# Changing a minibinder against a Bacteroidota nuclear pore complex subunit

The target is a nuclear pore complex subunit from Bacteroidota, possibly a single domain of it.

Target sequence: MEALIIKETNDTPTITFDKENNRFEIKGKSLPENVNSFYEPVLKWLEQYFENPNPKTEFYFNLDYLNTASSKSMLSLLLILESAVTAGHKVEIIWQYLIDDEDMFDVGEEYSQIIKVPFKFESFESED

Starting binder sequence: QEEEEEERLEELSEEERERLKARQELLEAWDAFDEDLDDEEIQEEVERLGRHSRFRDDPELLERFIQFVFRQNGRDPAQRERFMEAYREYRERQ

Co-folded model of the target and the binder:
């Protein structure tokens, strides 16, 4: 299965979904001009991946910002992960956030209360 | 043999259809919260969500979902309050 690699821009995150190297990461800011166009291939890739997933899949989320439309697309993405867990696949979510970023921590916590996938919360410090 | 495979595929398709429907219902609720619904439509939406497999045994989760979506969509606080009032009425009937 070909990896899905999307390079970040000022308004879109890096996407690194790589089955062969078992790497699954979304990093950066999400405020694309056309949210559905940006996330459609991401959601399609995940649906295909879970037809024959790796024995264990760890998804890393390292987000600086999500706009309203991206939050809905993120819910769609997380519901695909939940469906995989319900089907018996081993999936974990690693929600990474700056230790002082209360808003992003709260976003992750709110998703974790709605989505039935195991979440692990990992804070990190800013360079300052 | 073929008939048994078709029945099995239909059963898997039915389970998949149910999961996909449940997922779509949550995404439709997100869109509905952003619409100009009247009070009856709001009550119907809250009741529909209250019966959803995700929320029916966890009414506090439904409250969190409503609040979360309205926090993300930036909608007028008056619309959020209309949904929260409908949720409180639904909860009293449970």
């Amino acid at each position: 299965m070909e990896a899905l690699i999307i390079k970040e821009t000022n308004d879109t995150p890096t996407i690194t979904f790589d089955k062969e190297n078992n790497r699954f990461e979304i990093k950066g800011k999400s405020l694309p001009e056309n949210v559905n166009s940006f996330y459609e291939p991401v959601l399609k890739w995940l649906e295909q991946y879970f037809e024959n997933p790796n024995p264990k899949t760890e998804f890393y989320f390292n987000l600086d910002y999500l706009n309203t439309a991206s939050s809905k697309s993120m819910l769609s993405l997380l519901l695909i992960l939940e469906s995989a867990v319900t089907a018996g696949h081993k999936v974990e979510i690693i929600w990474q956030y700056l230790i002082d970023d209360e808003d992003m921590f709260d976003v992750g916590e709110e998703y974790s209360q709605i989505i039935k996938v195991p979440f692990k919360f990992e804070s990190f410090e800013s360079e300052d | 043999q073929e008939e048994e495979e078709e029945e099995r595929l239909e059963e898997l398709s039915e389970e998949e259809r149910e999961r996909l429907k449940a997922r779509q219902e949550l995404l439709e609720a997100w869109d509905a919260f952003d619409e100009d619904l009247d009070d009856e439509e709001i009550q119907e939406e809250v009741e529909r969500l209250g019966r959803h497999s995700r929320f029916r045994d966890d009414p506090e989760l439904l409250e969190r979902f409503i609040q979360f979506v309205f926090r993300q969509n930036g909608r007028d606080p008056a619309q959020r309050e209309r949904f929260m009032e409908a949720y409180r009425e639904y909860r009293e009937r449970q």

All structures and effects on binding described here are computed, not measured.

Round 1. Due to R54->T/R71->M, the predicted interaction is severely undermined. In the starting binder, loop residue R54 forms a salt bridge with target E82 and a hydrogen bond to the backbone of target I114, while R71 in helix 3 pairs with target E110. The short threonine holds no steady contact, and the uncharged methionine only grazes E110. Losing both charge pairs probably outweighs a new contact between binder N73 and target T68. The starting design is kept.

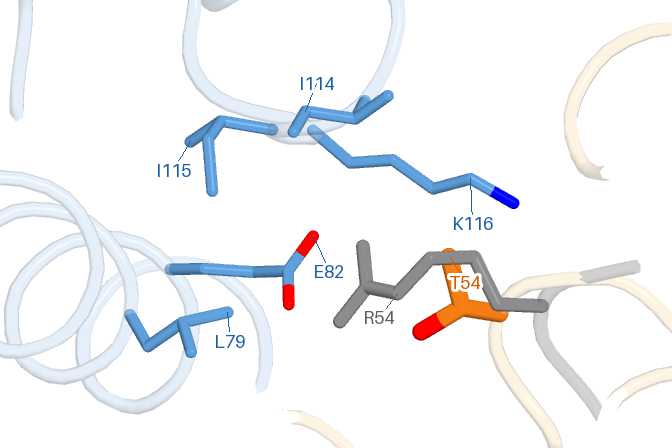
R54->T near target E82 and I114, with the old side chain in gray, the new one in orange and target residues in blue. Each close-up shows one of several predicted models, with close polar atoms joined by dashes; a bond that most other predictions lack is treated as absent in the text.

Round 2. Summed up briefly, R23->T/F65->R is predicted to be far worse. Binder R23, in helix 1, ordinarily pairs with target E47 and lies against L79, and binder F65, in helix 3, rests on target I114. The variant cannot be placed on the target with confidence, so its contacts are unknown. Threonine is plausibly too short to replace the arginine, and a charge is a poor partner for isoleucine. Both changes are dropped.

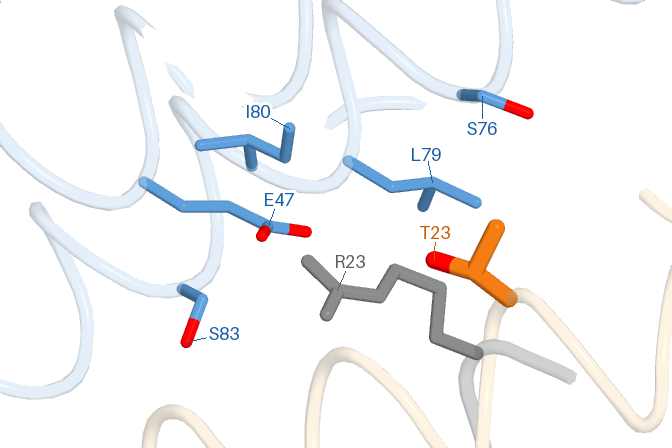
R23->T with target E47, L79 and their neighbors.

Round 3. Were the binder to take on L27->E/L61->F, the expected result would be a large loss of binding. Binder L27, in helix 1, lies against target K72, L75, S76 and L79, whereas glutamate keeps only a hydrogen bond to S76. In helix 3, F61 reaches target I114, which L61 only brushed, but binder F65 loses its contact there. The likely cost is the exchange of broad nonpolar packing for a single polar bond, though the phenylalanine may share the blame. Neither change is kept.

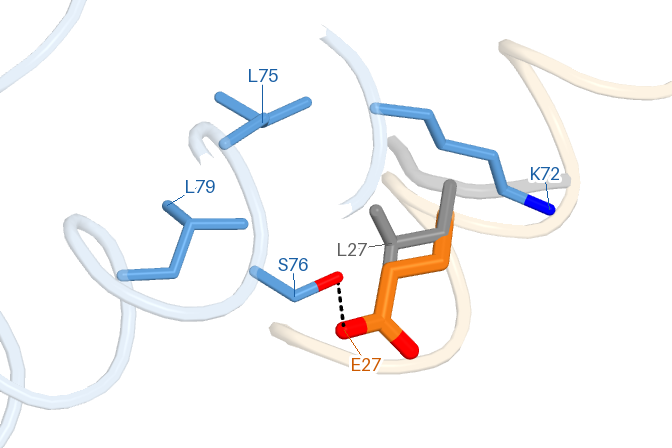
L27->E facing target K72, L75, S76 and L79.

Round 4. The prediction for R54->F/R64->K reads as affinity-reducing. Binder F54 settles against target L79, E82 and I114, but its ring can form neither the salt bridge nor the backbone hydrogen bond that arginine made. In helix 3, binder R64 had a hydrogen bond to target Q113, which lysine hardly reaches. The added packing apparently does not repay these polar losses, and the starting design remains the best design so far.

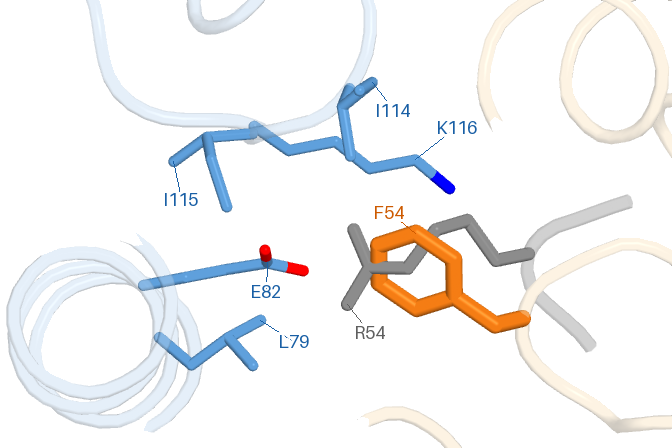
R54->F among target L79, E82 and I114.

Round 5. Variant D34->G/Q72->F, modelled against the target, shows a gain in affinity. Binder Q72, in helix 3, had a hydrogen bond to target S71. Phenylalanine gives this up, but keeps the packing on S71 and the backbone hydrogen bond to target T68, and extends to target V107. Binder F68 also gains a contact with target L75. Fuller nonpolar contact is a reasonable explanation, although G34 in helix 1, which like the aspartate has no lasting target contact, could act indirectly. Both changes are carried forward.

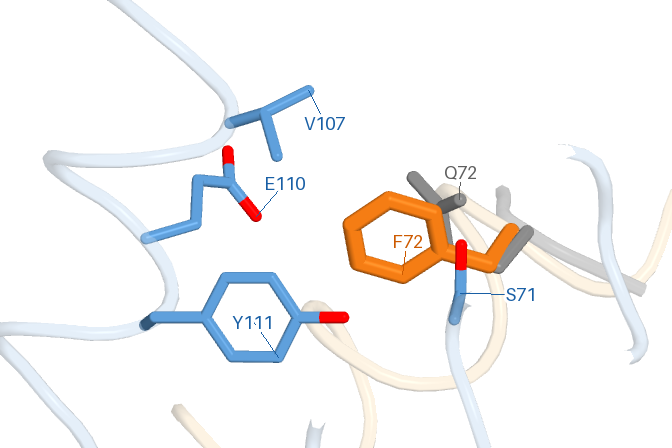
Q72->F beside target S71, V107, E110 and Y111.

Round 6. With F68->A/F72->L, the predicted interaction is reinforced. Binder F68, in helix 3, covered target L75, E110, Y111 and I114, and alanine retains only I114. One turn along, binder L72 leaves target T68 and S71 and lies against V107, E110 and Y111, taking over part of the surface that F68 vacates. Binder R64 gains a hydrogen bond to the backbone of target Q113. Two smaller side chains may let the helix seat better than two rings did, but the credit belongs to the pair. This variant becomes the best design so far.

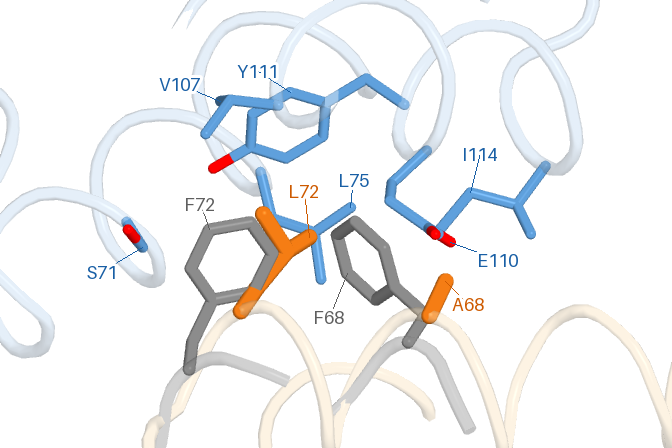
F68->A/F72->L with target L75, V107, E110, Y111 and I114.

Round 7. In a word, the forecast for R19->A/I42->M is worse. Binder R19, in helix 1, only skims target S83, and alanine loses even that. Position 42, in binder helix 2, has no stable contact as either residue. Elsewhere the binder even gains contacts, including a hydrogen bond from W30 to target S71, so the contacts do not explain the decline. The changes are discarded.

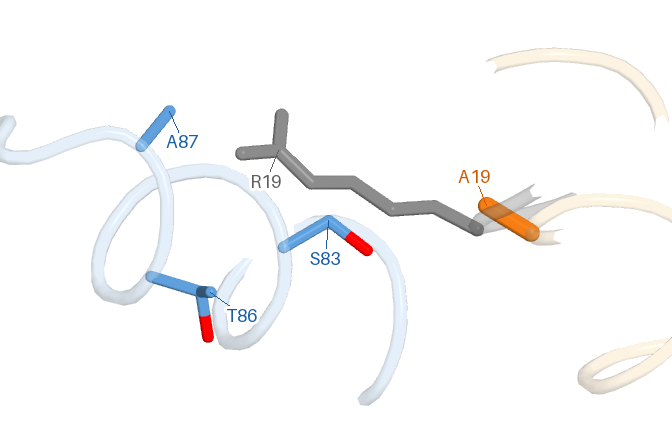
R19->A near target S83, T86 and A87.

Round 8. If the binder took on D31->N/L61->F, a large loss of binding would be expected. Binder D31, in helix 1, forms a salt bridge with target K72, and asparagine, similar in shape but neutral, reduces this to a hydrogen bond. Binder F61 presses on target I114 and K116, which leucine scarcely met. The missing charge is a plausible cause, but F61 also appears in round 3 and may itself be unfavorable. Neither is retained.

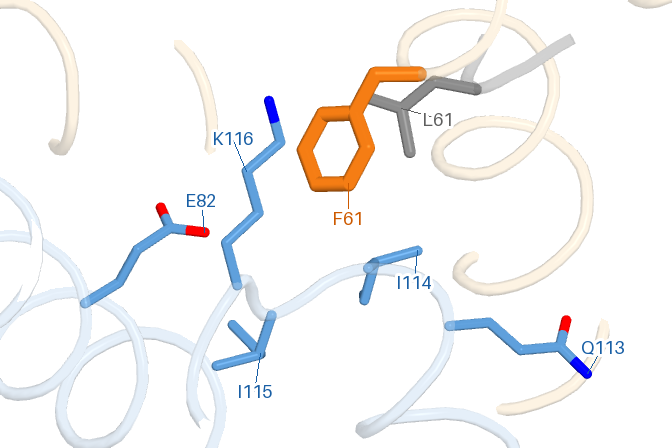
L61->F next to target Q113, I114 and K116.

Round 9. The annotation for R19->H/R23->W is strongly affinity-reducing, by prediction. In the best design so far, binder R23 pairs with target E47, lies along L79 and I80, and donates a hydrogen bond to S83. Tryptophan packs against L79, I80 and S83 but makes neither polar link. Binder H19 supplies a hydrogen bond to S83, yet nothing replaces the salt bridge. This suggests that the site rewards arginine's charged tip as well as its nonpolar stem. Both arginines stay.

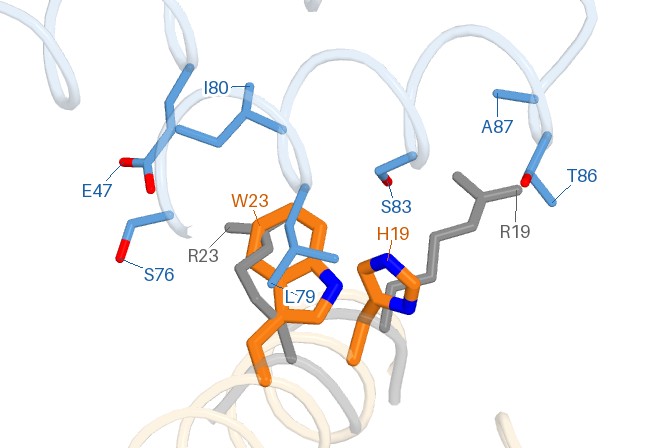
R19->H/R23->W alongside target E47, L79, I80 and S83.

Round 10. Variant Q67->R/Q79->D, set against the target, shows essentially no change in computed affinity. Neither binder glutamine, in helices 3 and 4 respectively, has a steady target contact. R67 comes just within reach of target E110, and D79 stays out of contact. Binder R71 loses its salt bridge to E110 and binder R54 its hydrogen bond to the target I114 backbone, while R19, L27 and D31 gain packing. Those two polar links therefore seem dispensable when other contacts compensate. The changes are not adopted.

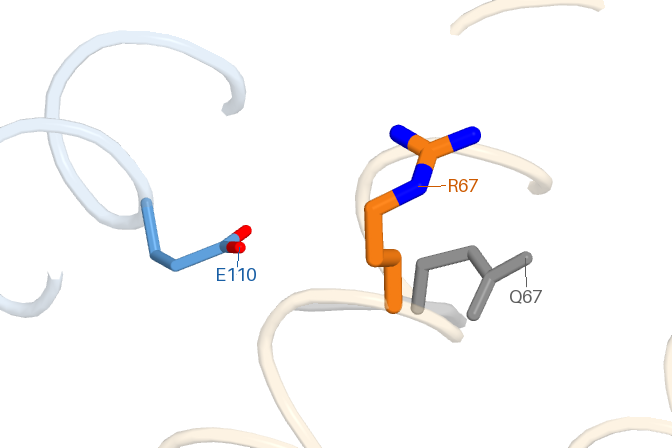
Q67->R near target E110.

Round 11. Owing to L27->Y/R54->A, the modelled interaction is badly weakened. Binder L27 touches target K72, L75 and S76, but the larger tyrosine meets only K72, so it presumably fits this surface poorly. Alanine at binder position 54 loses the links to target E82 and I114. A new salt bridge between binder D58 and target K116 does not make up the difference, and the variant is set aside.

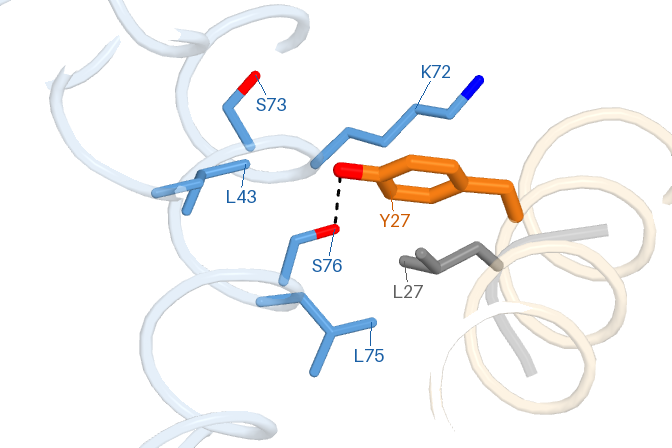
L27->Y with target K72, L75 and S76.

Round 12. Put briefly, D31->K/R71->E is predicted to be much worse. Binder D31 pairs with target K72 and binder R71 with target E110, and the changes reverse both binder charges. The prediction finds no reliable binding arrangement. Repulsion is the natural inference, since lysine would now face lysine and glutamate would face glutamate. The original charges are kept.

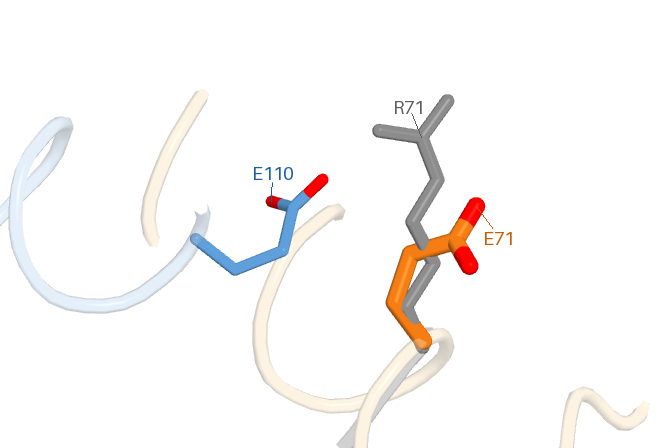
R71->E opposite target E110.

Round 13. Were the binder to adopt R54->K/F65->K, the predicted result would be a severe loss of binding. Again the variant has no trustworthy placement on the target. Lysine preserves the charge of binder R54, but lacks the branched tip that can engage target E82 and the I114 backbone together. At binder position 65 it brings a charge to the nonpolar side chain of I114. Round 2 also puts a charge there and also leaves the placement uncertain, which casts suspicion on that change without isolating it. Neither lysine is kept.

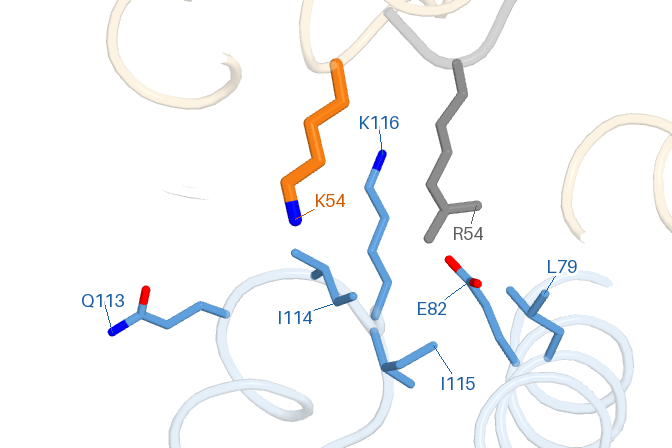
R54->K near target E82 and I114, with the variant laid onto the earlier design's pose.

Round 14. The computed annotation for R54->Y/L72->A is sharply affinity-reducing. Binder Y54 makes hydrogen bonds to both target E82 and the I114 backbone, imitating arginine without its charge. Binder A72 regains the backbone hydrogen bond to target T68 but loses the packing on V107, E110 and Y111. With alanine already at binder position 68, this patch is probably left too bare, and the lost salt bridge may add to the cost. Both changes are dropped.

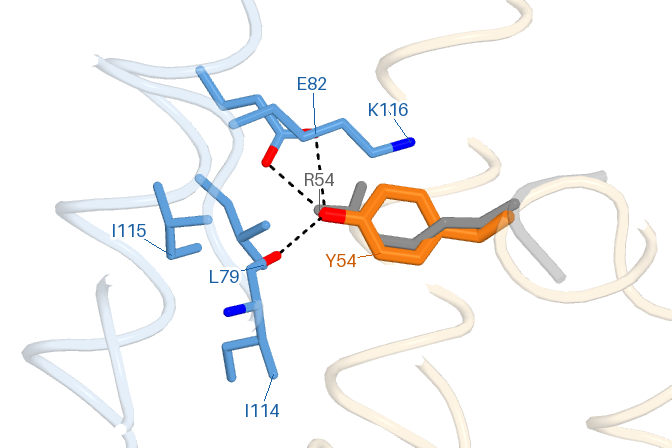
R54->Y beside target L79, E82 and I114.

Round 15. Variant P59->L/L72->R, modelled with the target, shows a large loss in affinity. Binder R72 forms a salt bridge with target E110, touches S71 and V107, and makes the backbone hydrogen bond to T68, but it abandons Y111. The Y111 patch seems to favor a compact nonpolar side chain over another charge pair. Binder position 59 has no steady target contact, although replacing its proline could alter the start of helix 3. The best design so far is unchanged.

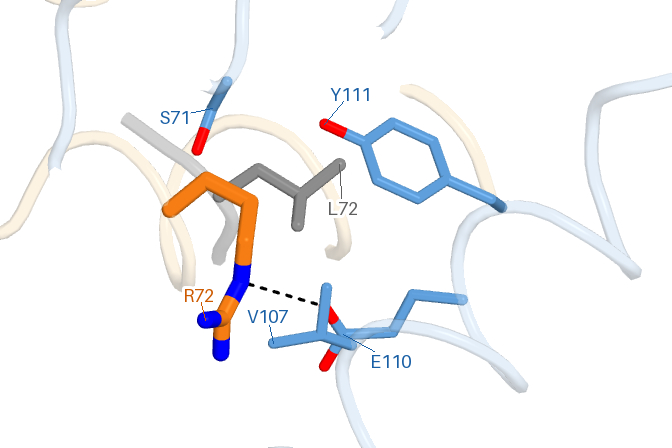
L72->R among target S71, V107, E110 and Y111.

Round 16. Due to R19->D/R23->K, the interaction is predicted to be undermined. Binder D19 gains a hydrogen bond to target S83. Binder K23 keeps the contact with target L79 and its own hydrogen bond to S83, but loses I80 and the salt bridge to E47. As in round 9, a new bond from position 19 does not appear to offset what R23 provided. The variant is not kept.

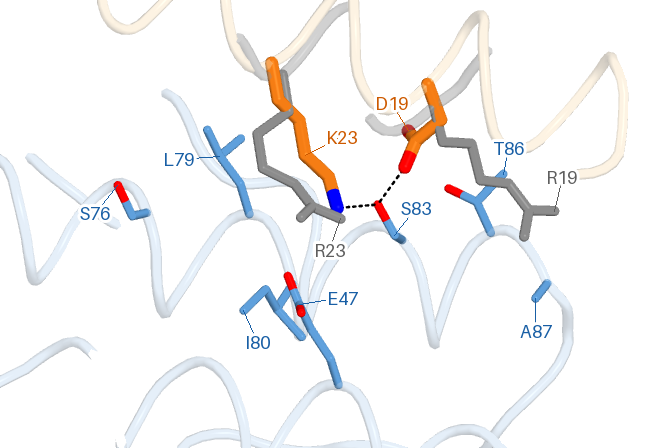
R19->D/R23->K with target E47, L79, I80 and S83.

Round 17. My short summary of the prediction for R23->K/F65->L is far worse. This time binder K23 keeps the salt bridge to target E47 and the contact with L79, but loses I80 and S83, so charge alone seems insufficient. Binder L65 still rests on target I114. Elsewhere, binder L27 shifts from target S76 to L79, and binder R54 loses its hydrogen bond to the I114 backbone. Two conservative changes may together unsettle the fit, and both are discarded.

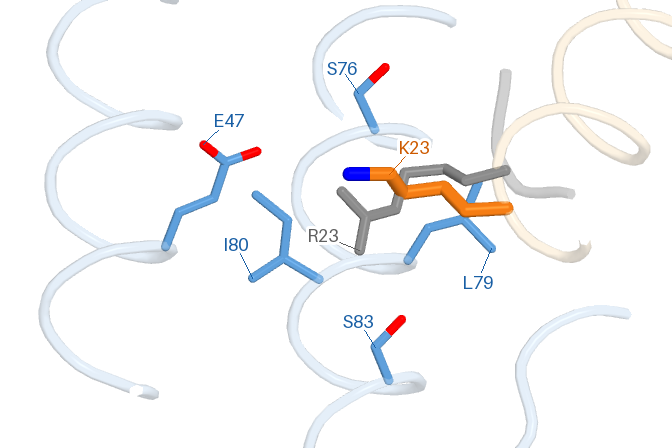
R23->K facing target E47, L79, I80 and S83.

The best design overall comes from round 6 and differs from the start by D34->G/F68->A/Q72->L. It is predicted to bind better than the starting design, and its interface is modelled with confidence.

Final binder sequence: QEEEEEERLEELSEEERERLKARQELLEAWDAFGEDLDDEEIQEEVERLGRHSRFRDDPELLERFIQAVFRLNGRDPAQRERFMEAYREYRERQ

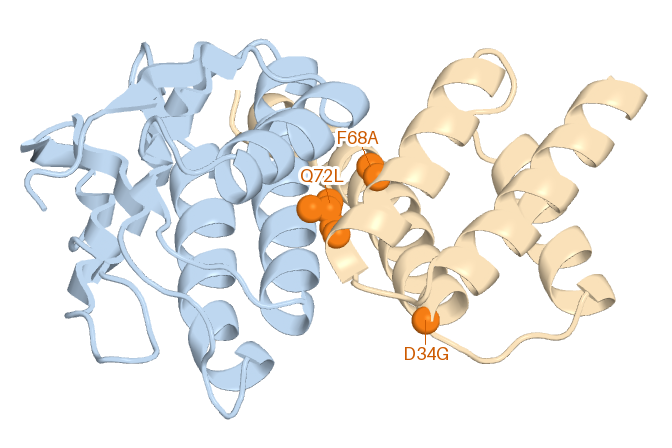
The whole final complex, with the target in pale blue, the binder in pale orange and the side chains that differ from the start as orange spheres.

The predictions favor a binder that covers the target's nonpolar helical surface and matches the charges around it. On binder helix 1, L26, L27 and W30 cover target S71, K72, L75, S76 and L79, with leucine faring better at position 27 than glutamate or tyrosine. On helix 3, F65 and A68 meet target I114, and a medium nonpolar residue at 72, paired with the small one at 68, fits against V107, E110 and Y111.

Around this core, the models favor arginine at binder position 23 for target E47, L79, I80 and S83, arginine at 54 for E82 and the I114 backbone, and an acid at 31 for K72. Binder R64 bonds to the Q113 backbone, and R71 pairs with E110, although that bridge can lapse with little predicted cost. Binder E16 sits near the like charge of target E47, a possible liability that remains untested.

Because every change comes paired with another, the cautions are inferences. The predictions argue against reversing the charges at binder positions 31 and 71, placing charges at 27, 65 or 72, enlarging L61 to phenylalanine, shrinking both 68 and 72 to alanine, and treating lysine or an aromatic ring as a substitute for R23 or R54.